Designing a minibinder against a DUF2493 domain-containing protein

The site on this DUF2493 domain-containing protein from Eubacteriales mixes aromatic, aliphatic and charged side chains across helix, strand and loop. A binder has to cover the greasy surface without stranding polar groups away from water.

Target sequence: MRVAVVGSRQCGDLDFFKIKQNLPEDCTEIVSGGAQGVDTLAKKCAEEYGYRYTEFLPDYATHGRTAPLVRNRLIVDHSDFVLAFWDYKSNGTRSTLAYALEQDKPVKIILL

Starting binder, a helical design of 87 residues: SDEERRRELRRIIREAQRALDDPESSEEEVDRLVKRLRGELEKVEEPTEKDLAAILLILHDVGERFPEIDTDGLLELVERKVEKANQ

The two are predicted to dock like this:
């Protein structure tokens, strides 16, 4: 199962073990956006526990100011499940979650 | 049945989503929808994670657009339902 790990840049005391604990048991790959915060912890989680890791970076040359939005849609499209760690404030995370719901993807939200 | 309650909850979720997408919606209309969501969610024993996520997005948008609307009760109820679902 490919799991998108998304979340806020402001993630408090969250550590990558908390991400591991909330992954589906059949997780084989973590998909993330390469930003600070939750995205960085997702990369560390994949490295520590041996998951495949796929990262989508914003392509500003192609998409300009909408590059982060387009990147977030690619993350969701390449995933079977979305695990979000959300501070209830981040608009980028809110937008990614809205897209995931529109695409009828399974979603789990952990409020920070 | 809990399935019937979940279907009614989803109807209200869709109505609230449409209201928040409409720039013409009034504060009174949205406040009514928040109160209805709370009442319907209270009745649902096992809400889906999808429905809980949708309600959280609605509550976030209500807070951004209509900060005077009291969303604390519904947010607390969602948090309790999310916590129970994760056990």
């Amino acid at each position: 199962m490919r799991v998108a790990v998304v979340g806020s840049r402001q993630c408090g005391d969250l550590d990558f073990f908390k991400i591991k604990q909330n992954l589906p048991e059949d997780c084989t790959e973590i998909v993330s956006g390469g930003a600070q915060g939750v995205d960085t912890l997702a990369k560390k989680c994949a490295e520590e526990y041996g998951y495949r890791y796929t990262e989508f970076l914003p392509d500003y040359a192609t998409h300009g100011r909408t590059a982060p939005l387009v990147r977030n849609r690619l993350i969701v499209d390449h995933s079977d499940f979305v695990l979000a760690f959300w501070d209830y404030k981040s608009n980028g995370t809110r937008s990614t979650l809205a897209y995931a719901l529109e695409q009828d993807k399974p979603v789990k939200i952990i409020l920070l | 049945s809990d399935e019937e309650r979940r279907r009614e909850l989803r109807r209200i979720i869709r109505e609230a989503q449409r209201a928040l997408d409409d720039p013409e919606s009034s504060e009174e209309e949205v406040d009514r929808l928040v109160k209805r969501l709370r009442g319907e969610l209270e009745k649902v024993e096992e809400p889906t994670e999808k429905d809980l996520a949708a309600i959280l997005l609605i509550l976030h948008d209500v807070g951004e657009r209509f900060p005077e609307i009291d969303t604390d009760g519904l947010l607390e109820l969602v948090e309790r339902k999310v916590e129970k679902a994760n056990q």

All structures and outcomes here are computed, not measured. At the start, the binder meets the target mainly through helix 3, with help from helix 4. Each variant is made from, and compared with, the best design so far, called the parent sequence. Swap positions always refer to the binder.

The variant with A to K at position 53, D to N at position 61 and L to P at position 75, modelled with the target, seems a far weaker binder. No reliable pose emerges. Binder A53 had rested against target L101 and I109, D61 had paired with target R94, and L75 had touched target Y88. A buried charge, a lost salt bridge or a proline in helix 4 could each be responsible.

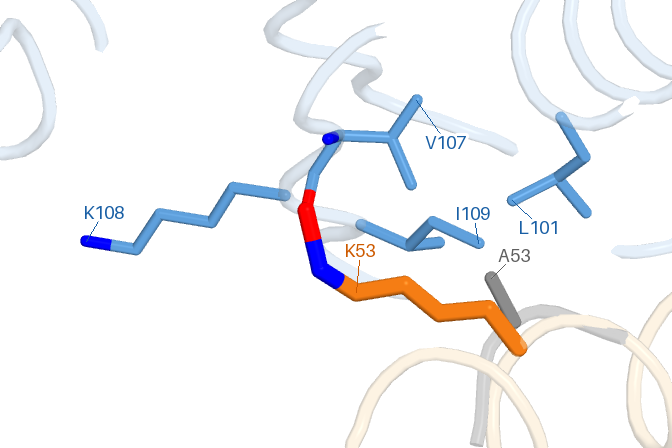
A to K at position 53 near target L101 and I109, with the old side chain gray, the new one orange and target residues blue. The close-ups each come from a single predicted structure, whose polar contacts are dashed; only those that persist from model to model count as bonds in the text.

The variant with L to P at position 56 is predicted to keep about the same affinity. This helix 3 residue trades target I109 for W86 and still touches target L111. Proline usually strains a helix, and the contacts do not clearly explain its tolerance here. The swap is not kept.

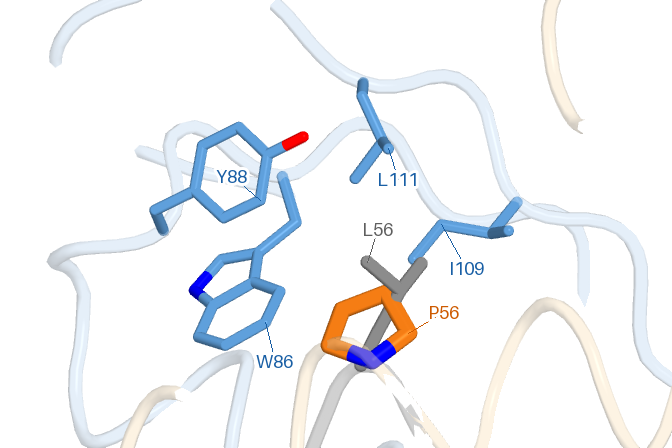
L to P at position 56, with target W86, I109 and L111.

Following K to E at position 50, the complex shows essentially unchanged predicted binding. The helix 3 lysine's salt bridge to target D104 gives way to contact with target L101 and V107, including a hydrogen bond to the latter's backbone. The trade seems even, and the parent sequence stands.

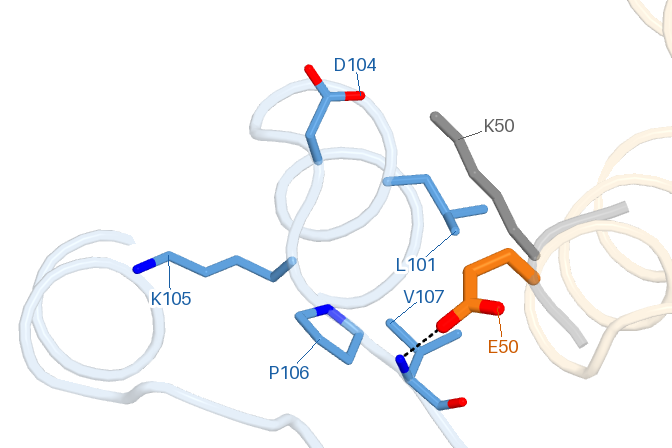
K to E at position 50, with target L101, D104 and V107.

If you swap K to W at position 50, predicted binding goes up. The salt bridge to target D104 again disappears, and the indole lies against target L101. A broad ring plausibly shields that leucine better than a thin, charged side chain. This becomes the parent sequence.

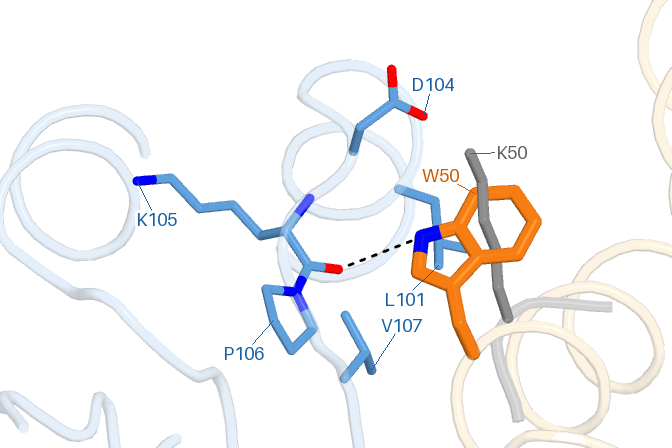
K to W at position 50, with target L101 and D104.

Relative to the parent sequence, A to W at position 53 is predicted to bind far worse. The alanine sat against target V107 and I109, and the variant cannot be placed with confidence. There is probably no room for an indole between helix and strand.

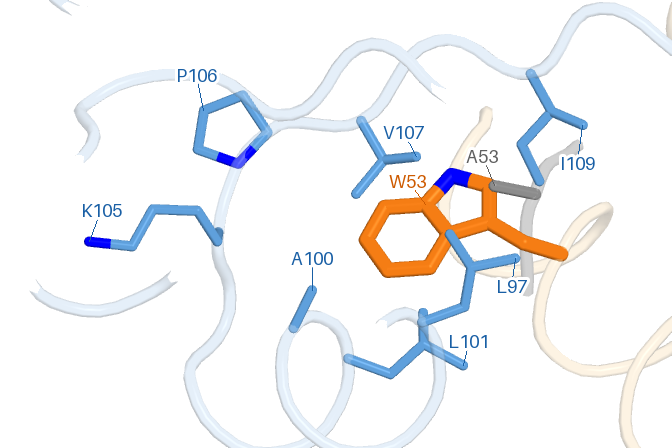
A to W at position 53, with target L101, V107 and I109.

The variant with L to I at position 57 is expected to bind more strongly than the parent sequence. Leucine, in helix 3, touched target W86, L97 and A98; isoleucine also reaches target R94 and L101. The two are the same size, so shape is the likely reason. The swap is kept.

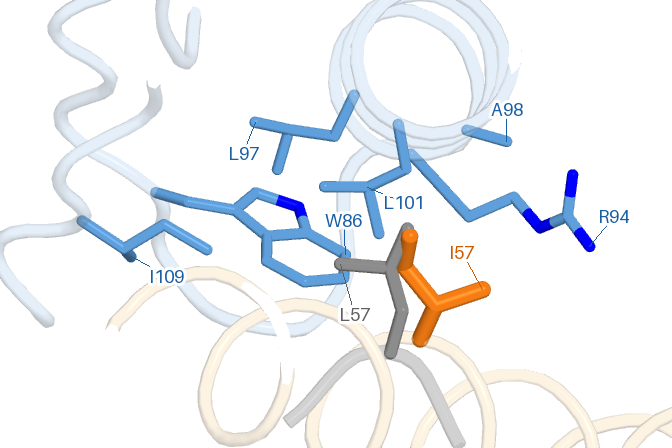
L to I at position 57, with target W86, R94, A98 and L101.

Modelled in complex, the variant with S to R at position 1, W to K at position 50 and D to S at position 61 appears a much weaker binder. Position 1, in a loop, has no lasting target contact either way. Binder K50 regains the salt bridge to target D104 but lacks the ring, while S61 only grazes target R94, which aspartate had paired with. Either interface swap could be costly.

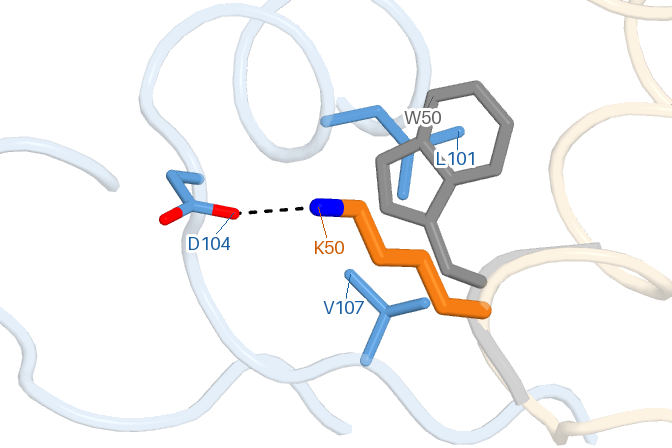
W to K at position 50, with target L101 and D104.

The variant with A to T at position 53, L to V at position 56 and H to D at position 60 is predicted to lose much affinity. It has no dependable pose. Binder A53 and L56 had covered hydrophobic surface around target I109, while H60, also in helix 3, lay among target W86, Y88, K89 and R94. Losing that ring may matter, but the effects cannot be separated.

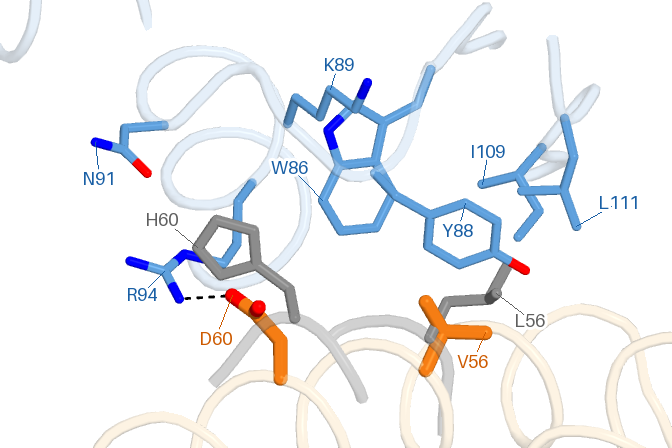
H to D at position 60 and L to V at position 56, with target W86, Y88, R94 and I109.

Following S to T at position 26, computed binding is about the same. Neither residue in this binder loop holds any contact with the target, and the swap is dropped.

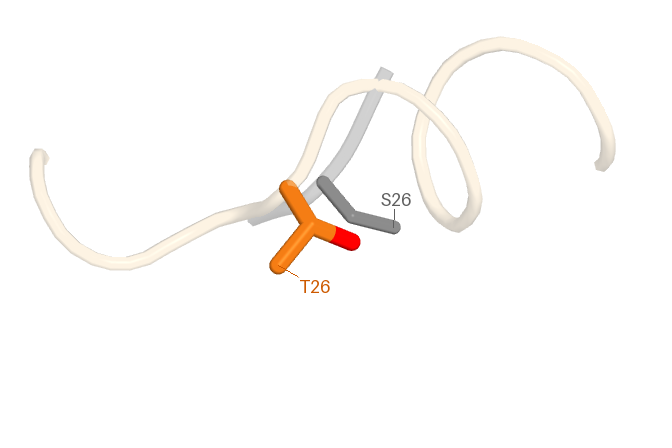
S to T at position 26, with no target residue near enough to draw.

If you swap H to Y at position 60, D to S at position 72 and E to R at position 83, predicted binding rises. Binder Y60 keeps histidine's packing partners and loses its hydrogen bond to target N91, while binder Y60 and L56 both gain backbone hydrogen bonds to target Y88. In helix 4, binder S72 stays clear of the target and R83 only brushes target L111. Tyrosine is the likeliest contributor, though this variant does not isolate it. All three swaps are carried forward.

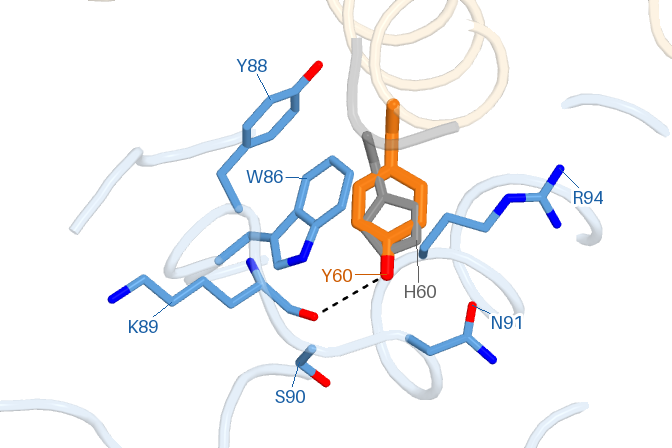
H to Y at position 60, with target W86, Y88, K89 and R94.

Relative to the parent sequence, A to M at position 53 is predicted to bind worse. Alanine touched target I109, whereas methionine also reaches target L97, L101 and V107. The added contacts do not explain the loss; the longer side chain may keep the helix from settling close.

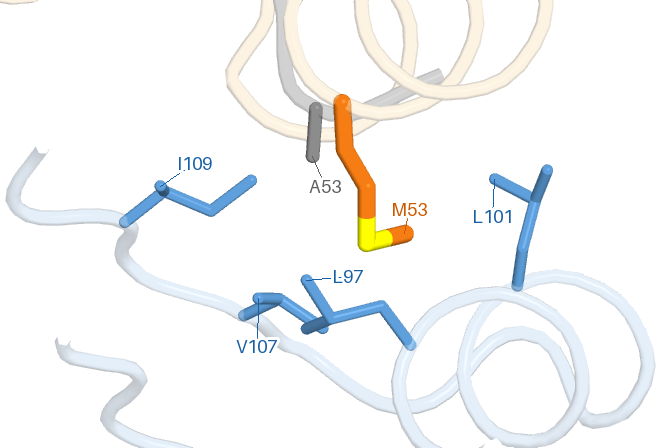
A to M at position 53, with target L97, L101, V107 and I109.

The variant with D to E at position 61 is expected to bind on par with the parent sequence. Both acids form the salt bridge to target R94, so charge seems to matter more than length. Aspartate stays.

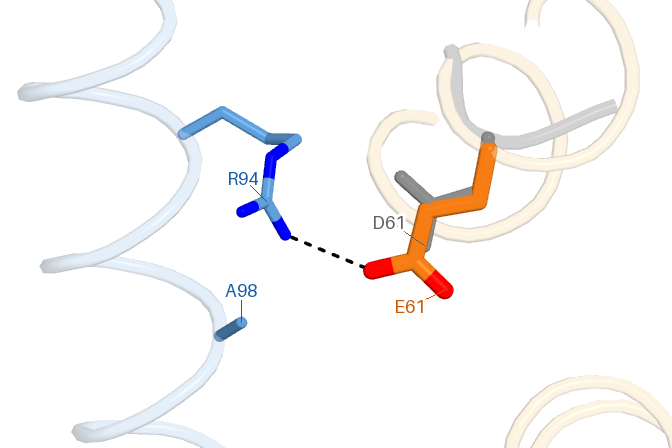
D to E at position 61, with target R94 and A98.

The variant with I to V at position 57, modelled with the target, seems a stronger binder. Valine gives up target L97 but keeps target W86, R94, A98 and L101. Nearby, binder A53 gains target V107, binder A54 gains target L101, and binder W50 hydrogen bonds to the backbone of target K105. A smaller branched residue may let the whole helix seat better. This becomes the parent sequence.

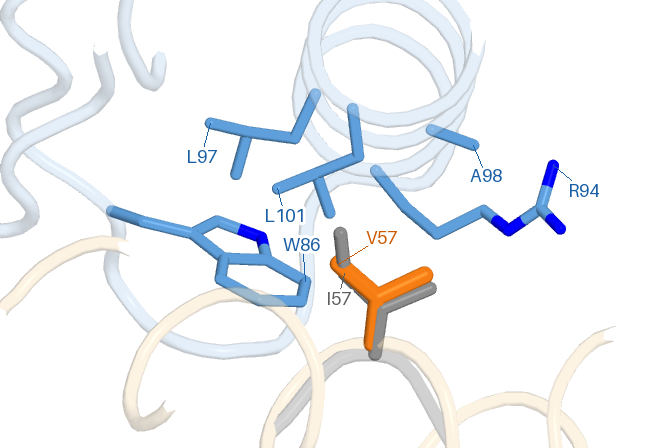
I to V at position 57, with target W86, L97, A98 and L101.

The variant with Y to H at position 60 is predicted to lose affinity. Histidine no longer touches target K89 or bonds to its backbone, and binder L56 loses its hydrogen bond to target Y88. This lone reversal supports a contribution from tyrosine itself, perhaps through its longer reach.

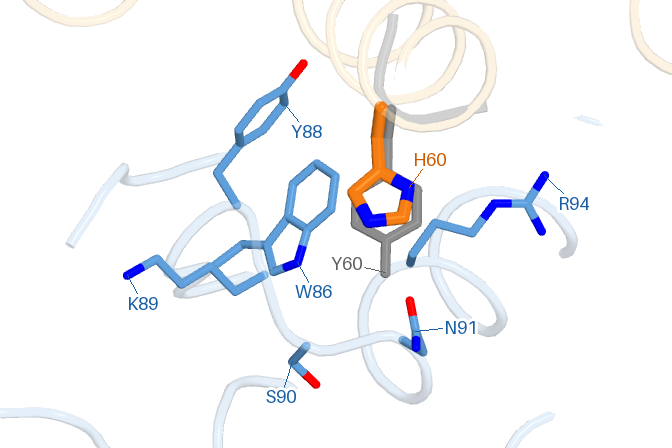
Y to H at position 60, with target W86, Y88 and K89.

Following Y to E at position 60, the complex shows sharply impaired predicted binding. Glutamate still touches target W86, Y88 and R94, but the backbone hydrogen bonds involving target Y88 and K89 vanish. A new salt bridge from binder E64 to target R94 does not compensate. A carboxylate probably suits this partly aromatic pocket poorly.

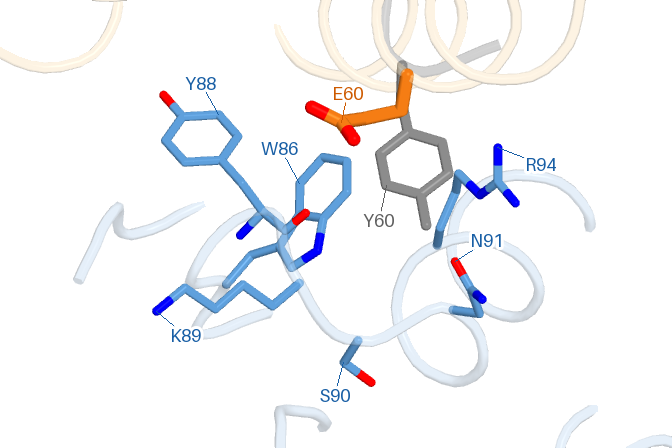
Y to E at position 60, with target W86, Y88 and R94.

If you swap W to R at position 50, predicted binding goes down. Arginine still touches target L101 and pairs with target D104, but binder R14 loses its own bridge to that aspartate, and the hydrogen bond to target K105 gives way to one with the backbone of target L101. The ring again seems worth more than a charge.

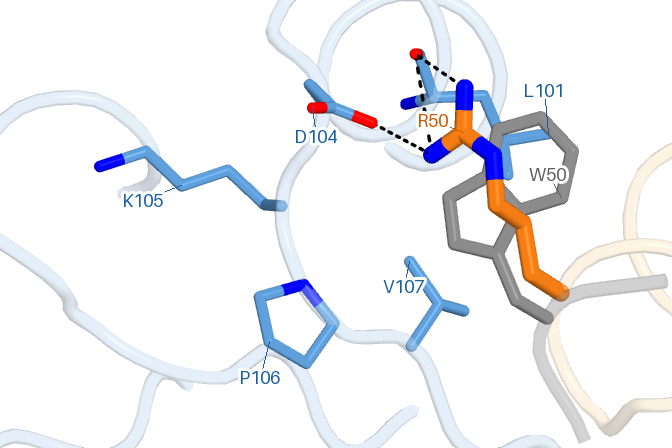
W to R at position 50, with target L101, D104 and K105.

Relative to the parent sequence, D to Y at position 61 is predicted to bind far worse. Tyrosine touches and hydrogen bonds to target R94 but cannot form a salt bridge, and binder W50, A53 and A54 each lose a target partner. Lost charge and added bulk may both contribute.

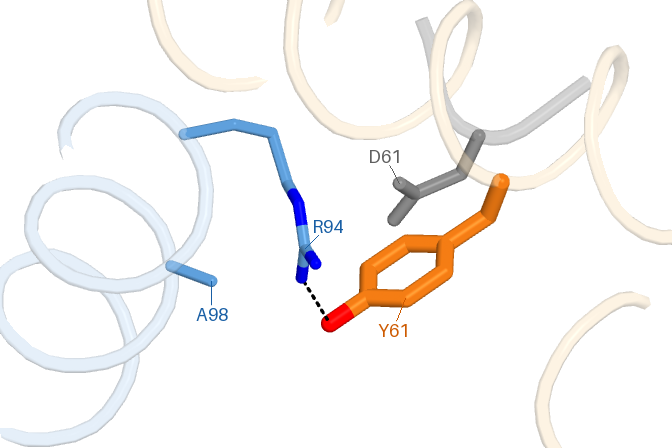
D to Y at position 61, with target R94 and A98.

The best design carries W50, V57, Y60, S72 and R83. It is predicted to bind far better than the start, and its interface is modelled with confidence.

Final sequence: SDEERRRELRRIIREAQRALDDPESSEEEVDRLVKRLRGELEKVEEPTEWDLAAILVILYDVGERFPEIDTSGLLELVERKVRKANQ

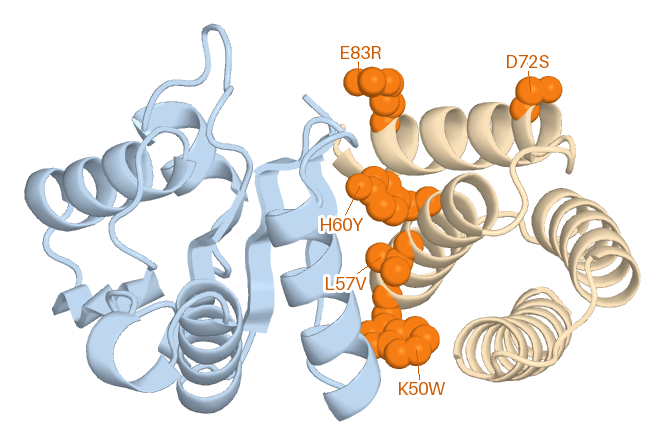
The final complex, with the target pale blue, the binder pale orange and side chains that differ from the start as orange spheres.

The predictions favor a binder whose helix 3 has small residues in the middle of its binding face and aromatic rings on either side. Alanine at position 53 fits against target V107 and I109, and valine at position 57 sits between target W86 and L101. Tryptophan at position 50 covers target L101, tyrosine at position 60 engages target W86 and the loop at Y88 and K89, and either acid at position 61 pairs with target R94. Binder L56 and helix 4 add contact around target Y88 and L111, although position 56 tolerates proline in the starting design. The predictions argue against bulk at position 53, a charged residue in place of either ring, and trading the acid at position 61 for a large neutral side chain.